# Reading a minibinder interface on an acetyltransferase

A tryptophan on one of the target's helices marks this site, with side chains from both helices of a 94-residue minibinder gathered around it. The target is [ribosomal protein bS18]-alanine N-acetyltransferase from Rubrobacter.

Target sequence: MGEGGAPVLRPMQRSDLDAVMEIERVSFETPWSRWSYAAELKSPFSTYLVLELEGRLAGYIGAKRIADELHIMTVAVRPDCRRQGWARRLLRAVLEANPGVVRVHLEVRRGNYPARRLYESLGFEPVGVRPRYYEGREDAILMSLNL

Starting binder: RKFQFTLEELLEAFEANDEEYEERLEEIEERLEEVEEEEDDADDDGGGRGGESSAEELEEELAQVKRDQKRVRRTWKPLFKTLRRAMKRARKAQ

A model of the two together, with the target as the first chain:
Amino acid sequence: MGEGGAPVLRPMQRSDLDAVMEIERVSFETPWSRWSYAAELKSPFSTYLVLELEGRLAGYIGAKRIADELHIMTVAVRPDCRRQGWARRLLRAVLEANPGVVRVHLEVRRGNYPARRLYESLGFEPVGVRPRYYEGREDAILMSLNL
Amino acid sequence: RKFQFTLEELLEAFEANDEEYEERLEEIEERLEEVEEEEDDADDDGGGRGGESSAEELEEELAQVKRDQKRVRRTWKPLFKTLRRAMKRARKAQ
Repeated sequence: MGEGGAPVLRPMQRSDLDAVMEIERVSFETPWSRWSYAAELKSPFSTYLVLELEGRLAGYIGAKRIADELHIMTVAVRPDCRRQGWARRLLRAVLEANPGVVRVHLEVRRGNYPARRLYESLGFEPVGVRPRYYEGREDAILMSLNL
Repeated sequence: RKFQFTLEELLEAFEANDEEYEERLEEIEERLEEVEEEEDDADDDGGGRGGESSAEELEEELAQVKRDQKRVRRTWKPLFKTLRRAMKRARKAQ
């Protein structure tokens, strides 16, 4: 990465949604709708951030804060940018944007071992299972991080 | 940015958020009915019509938004659990 290639983390805007939807469709079997992204961007409880590399969207994270608890709604990195630590960077950025949170929650596919290992390395612990949560056939592991 | 809200503000926010999803679902359902009427009015001769706003696309969006609403509703469950615990402690203190 050259001198001008520093990563940029910034709030997601509606103008990002075409690029977000491109990554969403290749990252998740049941993607969020564009309408739902737009609706959640307006909410004062939401924090949605994008990561840009060289002016191109490389990933994003969305979270909803209710009281002192934060729920990670989505996190994705463009396939050609994966395994370079960007998901970890996005998770840290959303926590920095929400000072005073004492607990973080997320769901992850039982079989997504890379993501589960990443979350465990950040201190998340499994706290439950939601049977057949993904497409009616794959369990979700519920994970929480106490801060 | 505001990070602290009263219980009443949180409950109102939940209701407003959920109503926004309900209104969108109603809009999609209404549009679906309109499209299906338009397709029926084409004399059922099988002369296909432009399908980008087809009933199938609207049905897919309806399913997407319903799933999204359920997921958003779930993010509020920790709040309700916290409230139940607080109410139990208040009753014990009497």

All structures and changes in binding described here are predictions, not measurements. Each design is compared with its parent, the best binder so far, and mutations always refer to the binder.

## Around target Trp35 and Ile66

Binder Glu20 lies against target Trp35 and forms a salt bridge with Lys42, while binder Leu79 meets target Ile66. What does E20W/L79N do?

Prediction: It ranks far worse, and the model finds no reliable placement for the binder. Losing a charge pair, a nonpolar contact or both could be responsible.

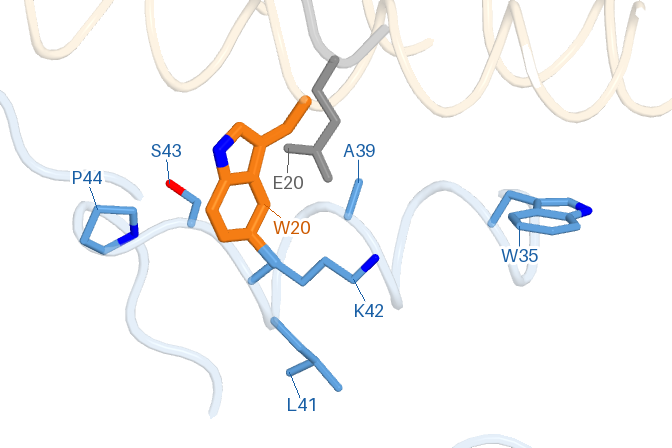
E20W near target Trp35 and Lys42, with the old side chain gray, the new one orange and target residues blue. In every panel, a dashed line is a polar contact in that particular model; the discussion ignores those that don't recur across predictions.

Binder Phe5 rests on target Phe45, and binder Gln64 on target Ser33. How does F5I/Q64M fare?

Prediction: It is computed to be favorable and becomes the parent. Both positions keep their partners as the binder shifts. Its Leu10 reaches target Ile66, and its Tyr21 and Arg67 hydrogen-bond to target Ser36 and the Pro31 backbone, respectively, although its Arg1 loses its hydrogen bonds. The new seating may explain the gain.

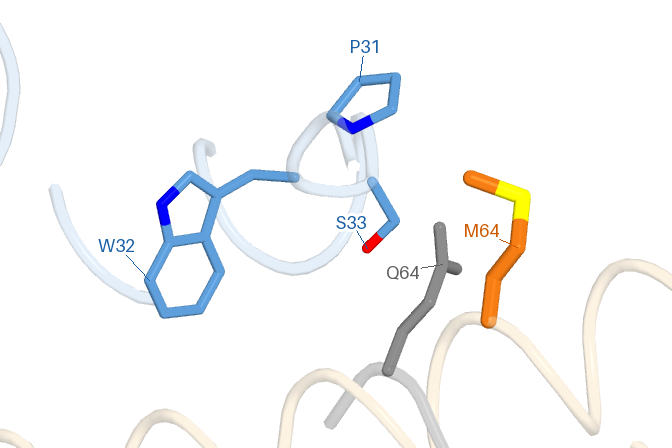
Q64M beside target Pro31, Trp32 and Ser33.

Besides making those bonds, binder Tyr21 touches target Trp35, and binder Arg67 touches target Thr30. What follows from Y21W/R67T?

Prediction: Binding is much less likely, by the model. The new tryptophan contacts target Trp35 and Ser36 without the hydrogen bond, and threonine finds no lasting partner. Either loss may matter.

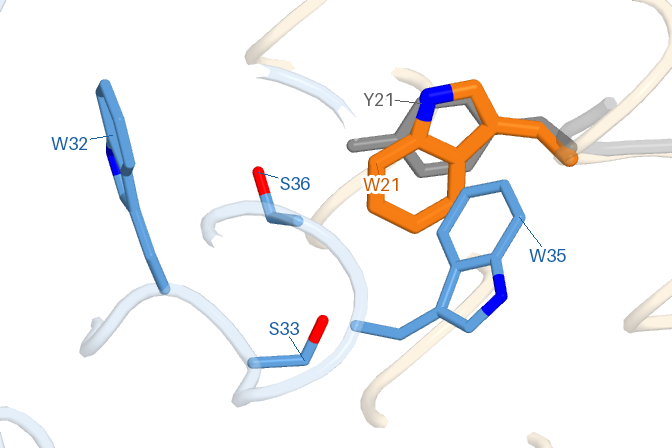
Y21W beside target Trp35 and Ser36.

## The target's strands and neighboring loops

Binder Pro78 grazes target His71, Glu107 and Arg130, and binder Leu83 sits on target Ile66. Does P78V/L83Y change anything?

Prediction: It ranks about the same, so the parent stays. Valine remains peripheral and tyrosine still covers target Ile66, suggesting room for a larger side chain there.

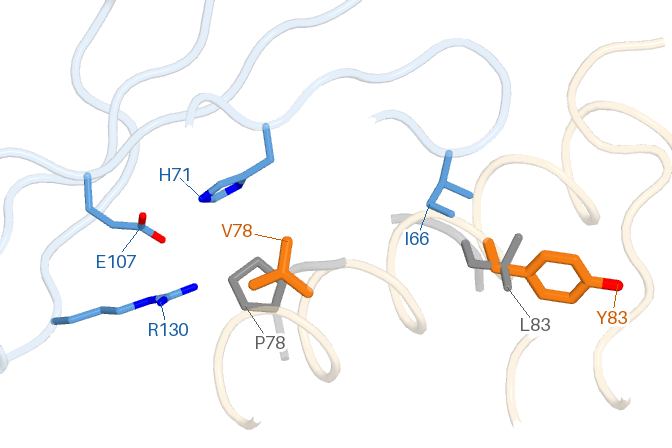
P78V/L83Y with target Ile66, His71, Glu107 and Arg130.

Binder Phe3 leans on target Arg65, and binder Thr75 on target Met73. What about F3L/T75A?

Prediction: The pair is predicted to impair binding. Leucine makes no consistent contact, and alanine only brushes target Met73 and Tyr133. Both smaller side chains appear to give up packing.

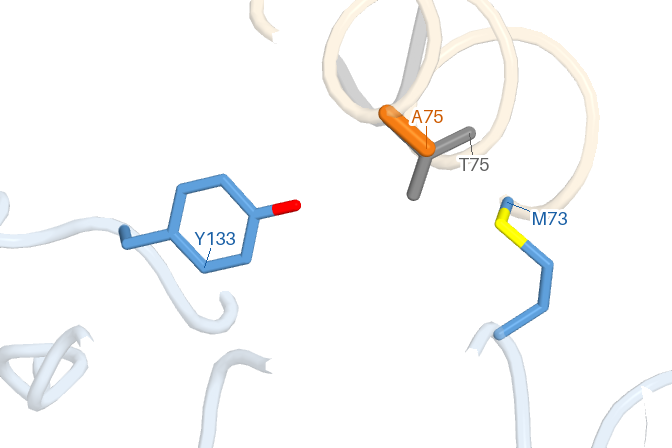
T75A near target Met73 and Tyr133.

Binder Lys2 has no regular partner, and binder Ala86 just reaches target Ala67. Where does K2H/A86S rank?

Prediction: It is roughly level with the parent, which is kept. Histidine skims target Arg65 and Pro99, and serine skims Ala67, probably too lightly to matter.

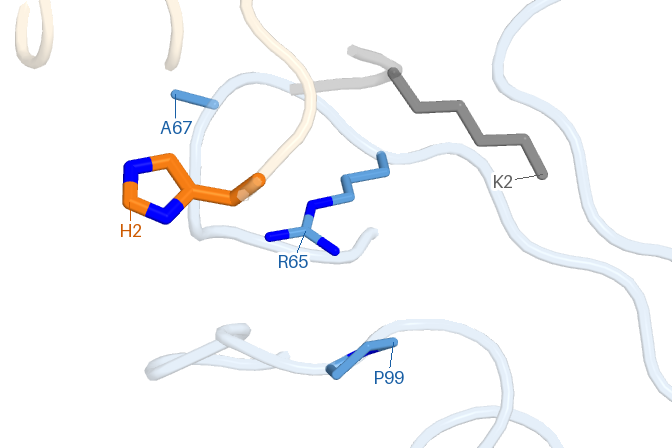
K2H near target Arg65 and Pro99, with the old binder laid onto the new pose.

Binder Arg71 hydrogen-bonds to the target's Thr30 backbone and contacts its Trp32, while binder Trp76 meets target Phe45. What does R71Q/W76A do?

Prediction: It is computed to be unfavorable. In a shifted pose, glutamine bonds to target Trp32 and the Met73 backbone, but binder positions 76 and 5 both leave target Phe45. Uncovering that ring may outweigh the new bonds.

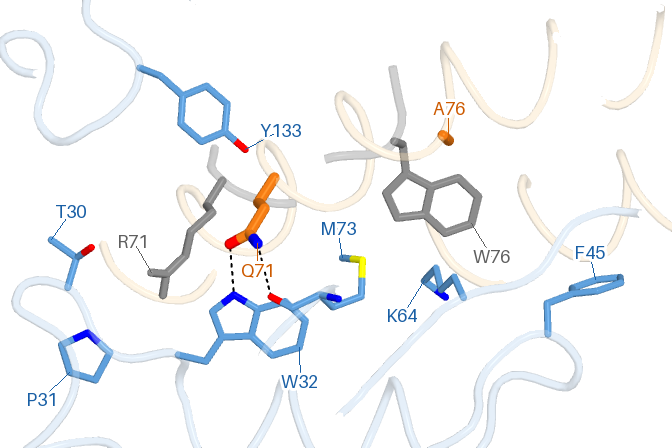
R71Q/W76A with target Thr30, Trp32, Phe45 and Met73.

Binder Arg24 lies along target Trp35, and binder Phe3 against target Arg65. How does F3L/R24M compare?

Prediction: It ranks far worse. Leucine only grazes target Ala67, while methionine keeps the Trp35 contact. The drop exceeds that of F3L/T75A, hinting that a positive charge suits the target's aromatic ring, though the contacts alone do not explain it.

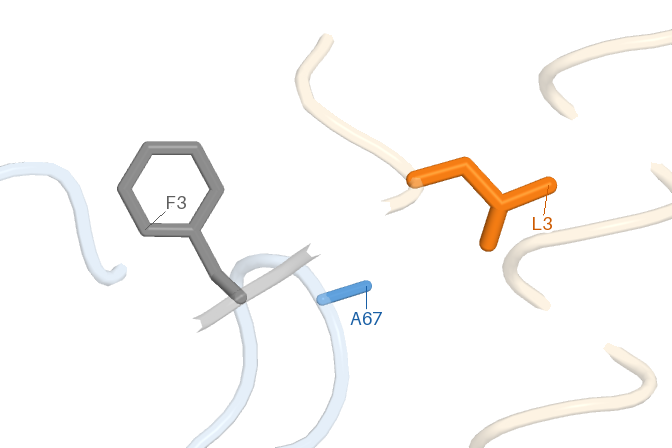
F3L near target Ala67, with the old binder laid onto the new pose.

## Around target Ala67, Glu69 and His71

Binder Thr82 contacts target Ile66 and Glu69 and hydrogen-bonds to His71. Binder Pro78 brushes target His71, Glu107 and Arg130. What comes of P78L/T82S?

Prediction: It is predicted to improve binding and is carried forward. Leucine stays peripheral, while serine hydrogen-bonds to both target Glu69 and His71, and binder Arg85 settles against that glutamate. A smaller hydroxyl side chain may fit this polar patch better, but neither mutation is tested alone.

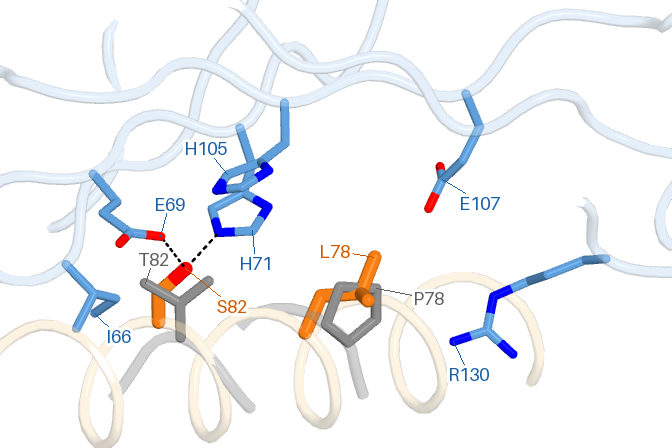
P78L/T82S with target Glu69, His71, Glu107 and Arg130.

Binder Phe3 now contacts target Arg65 and Ala67, with a backbone hydrogen bond to the latter. Binder Lys81 sits near the similarly charged target Arg130. How does F3V/K81P fare?

Prediction: It ranks worse. The like-charge pairing disappears, but valine hardly reaches target Ala67 and the backbone bond is lost. Proline may also distort the binder's second helix.

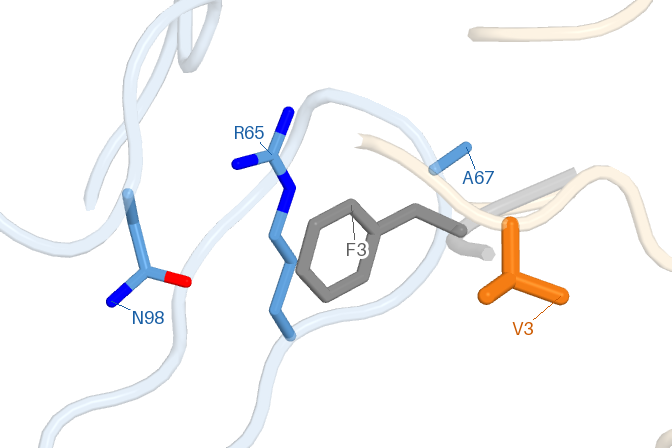
F3V near target Arg65, Ala67 and Asn98.

Binder Tyr21 engages target Trp35 and Ser36, while binder Leu79 nestles among target Lys64, Ile66 and His71. What does Y21L/L79N do?

Prediction: It is computed to be strongly unfavorable. Leucine retains target Trp35 but cannot bond to Ser36, and asparagine retains only Ile66. Removing a hydroxyl and putting an amide in a packed position could both be costly.

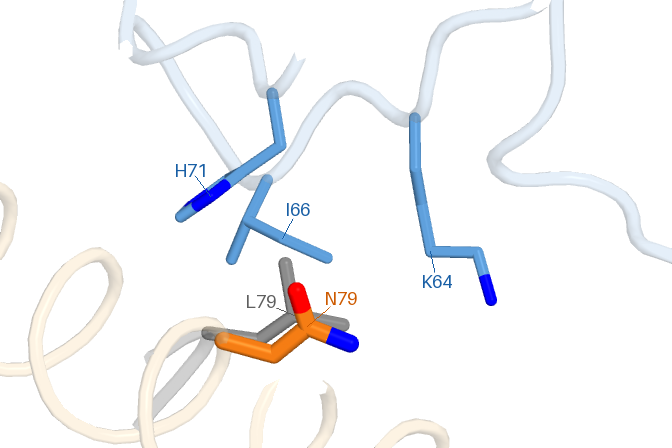
L79N among target Lys64, Ile66 and His71.

Binder Arg89 forms salt bridges with target Asp68 and Glu69, near Arg103. What happens with Y21L/R89H, which also replaces the tyrosine facing target Trp35 and Ser36?

Prediction: This design is far less likely to bind, by the model. Histidine has no stable contact, and leucine again lacks the bond to target Ser36. The missing polar links are a plausible cause.

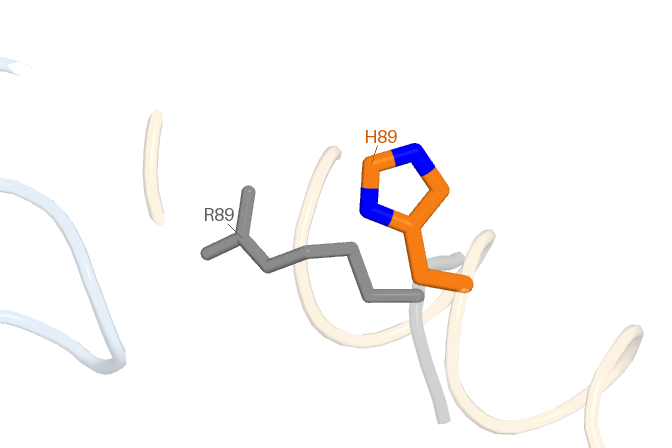
R89H, with the old binder laid onto the new pose and no target residue close enough to draw.

Binder Arg71 bonds to the target's Thr30 backbone, and binder Ser82 to target Glu69 and His71. Where does R71V/S82K rank?

Prediction: It falls far below the parent. The pose moves, and valine only skims target Trp32, Met73 and Tyr133. Lysine touches target Glu69 and His105 without serine's bonds, and binder Arg85 loses its salt bridge to that glutamate. Lysine may be too long here despite its complementary charge.

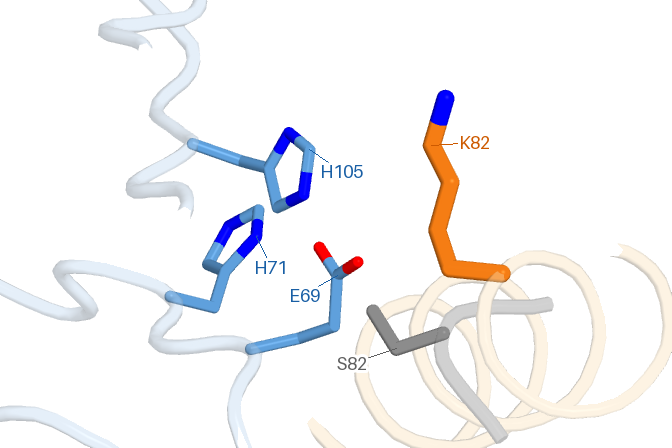
S82K beside target Glu69, His71 and His105.

Binder Phe3 meets target Arg65 and Ala67, and binder Lys81 neighbors target Arg130. What follows from F3L/K81P?

Prediction: It is predicted to impair binding. Leucine, like valine, merely brushes target Ala67, and proline has no partner. Binder Ser82 also loses its bond to target His71, possibly because the adjacent proline disturbs the helix.

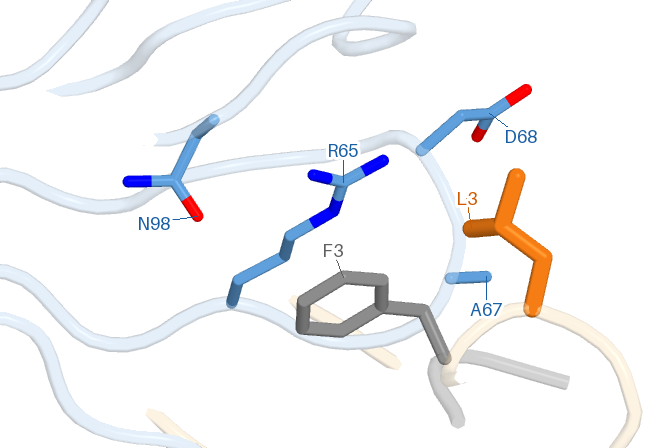
F3L near target Arg65, Ala67 and Asp68.

## Across the site, from target Glu107 to Thr30

Binder Arg1 has no persistent contact, and binder Leu78 lightly touches target His71, Glu107 and Arg130. What does R1Y/L78N change?

Prediction: Computed binding is essentially unchanged, and the parent stays. Tyrosine finds no partner, while asparagine hydrogen-bonds to target Glu107. A bond at the rim may do little more than replace one with water.

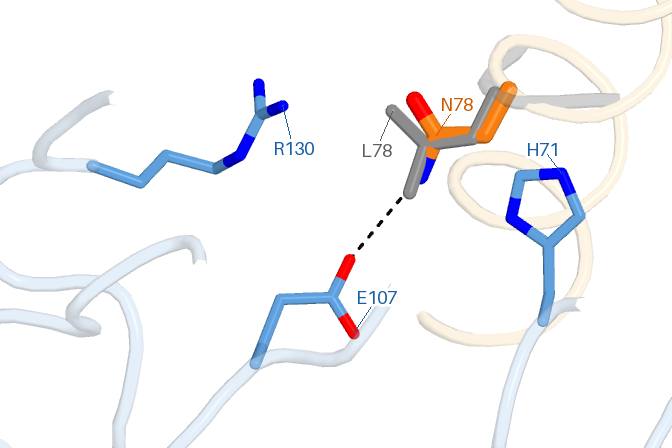
L78N near target His71, Glu107 and Arg130.

Binder Leu10 spans target Phe45 and Ile66, and binder Tyr21 joins target Trp35 and Ser36. How does L10V/Y21I compare?

Prediction: It ranks worse. Valine reaches only target Ile66, and isoleucine only Trp35. Shorter reach and the missing hydroxyl may each contribute.

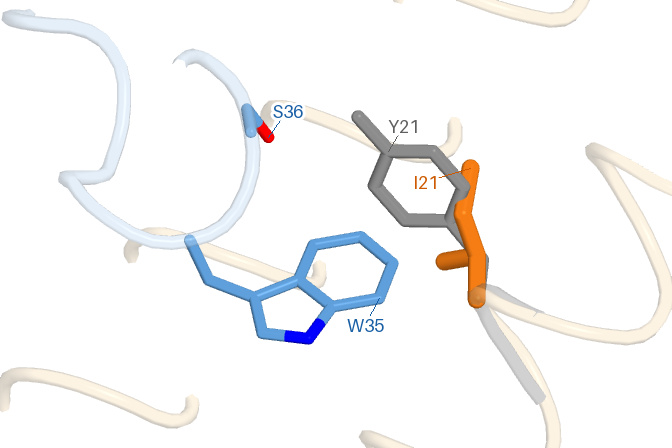
Y21I beside target Trp35 and Ser36.

Binder Arg71 bonds to the target's Thr30 backbone, and binder Leu79 fits against target Lys64, Ile66 and His71. What about R71I/L79K?

Prediction: It is computed to be highly unfavorable, with no dependable pose to inspect. Isoleucine's side chain cannot hydrogen-bond, and lysine might be repelled by target Lys64.

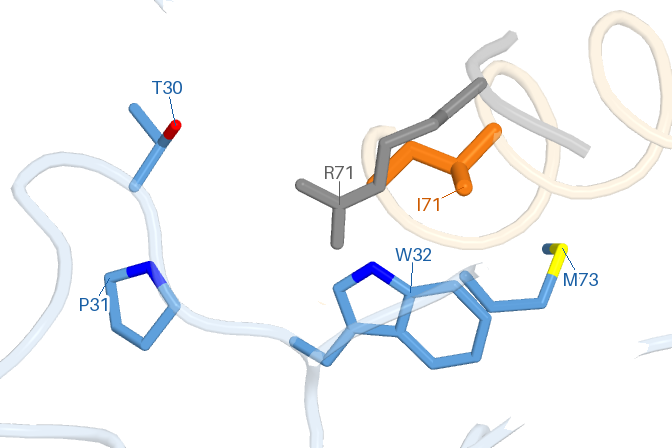
R71I near target Thr30, Trp32 and Met73, with the variant laid onto the parent's pose.

## The whole interface

The best design carries F5I/Q64M and P78L/T82S. It ranks far better than the start, and its interface is confidently predicted.

Final binder: RKFQITLEELLEAFEANDEEYEERLEEIEERLEEVEEEEDDADDDGGGRGGESSAEELEEELAMVKRDQKRVRRTWKLLFKSLRRAMKRARKAQ

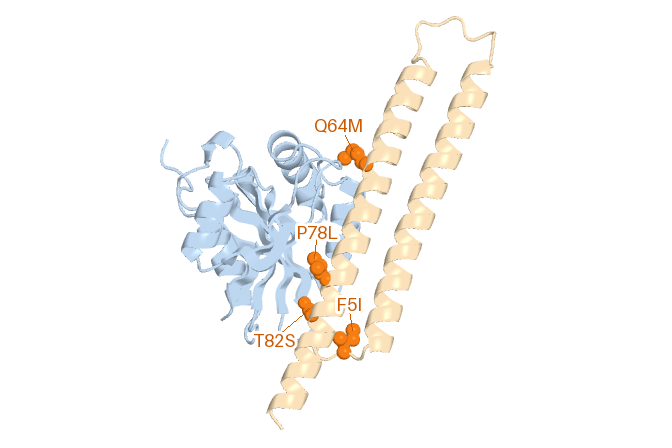
The final complex, with the target pale blue, the binder pale orange and side chains that differ from the start as orange spheres.

Because mutations come in pairs, preferences at single positions are inferences. The predictions favor nonpolar cover for target Phe45 and Ile66, supplied by binder Ile5, Leu10, Trp76, Leu79 and Leu83, with binder Phe3 against target Arg65 and Ala67. At target Trp35 they favor binder Arg24 and Tyr21, whose hydroxyl also reaches target Ser36. Binder Asp68 bonds to target Ser33 and Ser36 but is never varied.

Around target Glu69, the favored binder offers a small hydroxyl side chain at 82 and arginines at 85 and 89, while its Arg71 reaches the target's Thr30 backbone. Binder positions 1, 2, 78 and 86 appear tolerant. The predictions argue against smaller aliphatic residues at 3, replacing Tyr21 or Arg71, polar or charged residues at 79, proline at 81 and lysine at 82.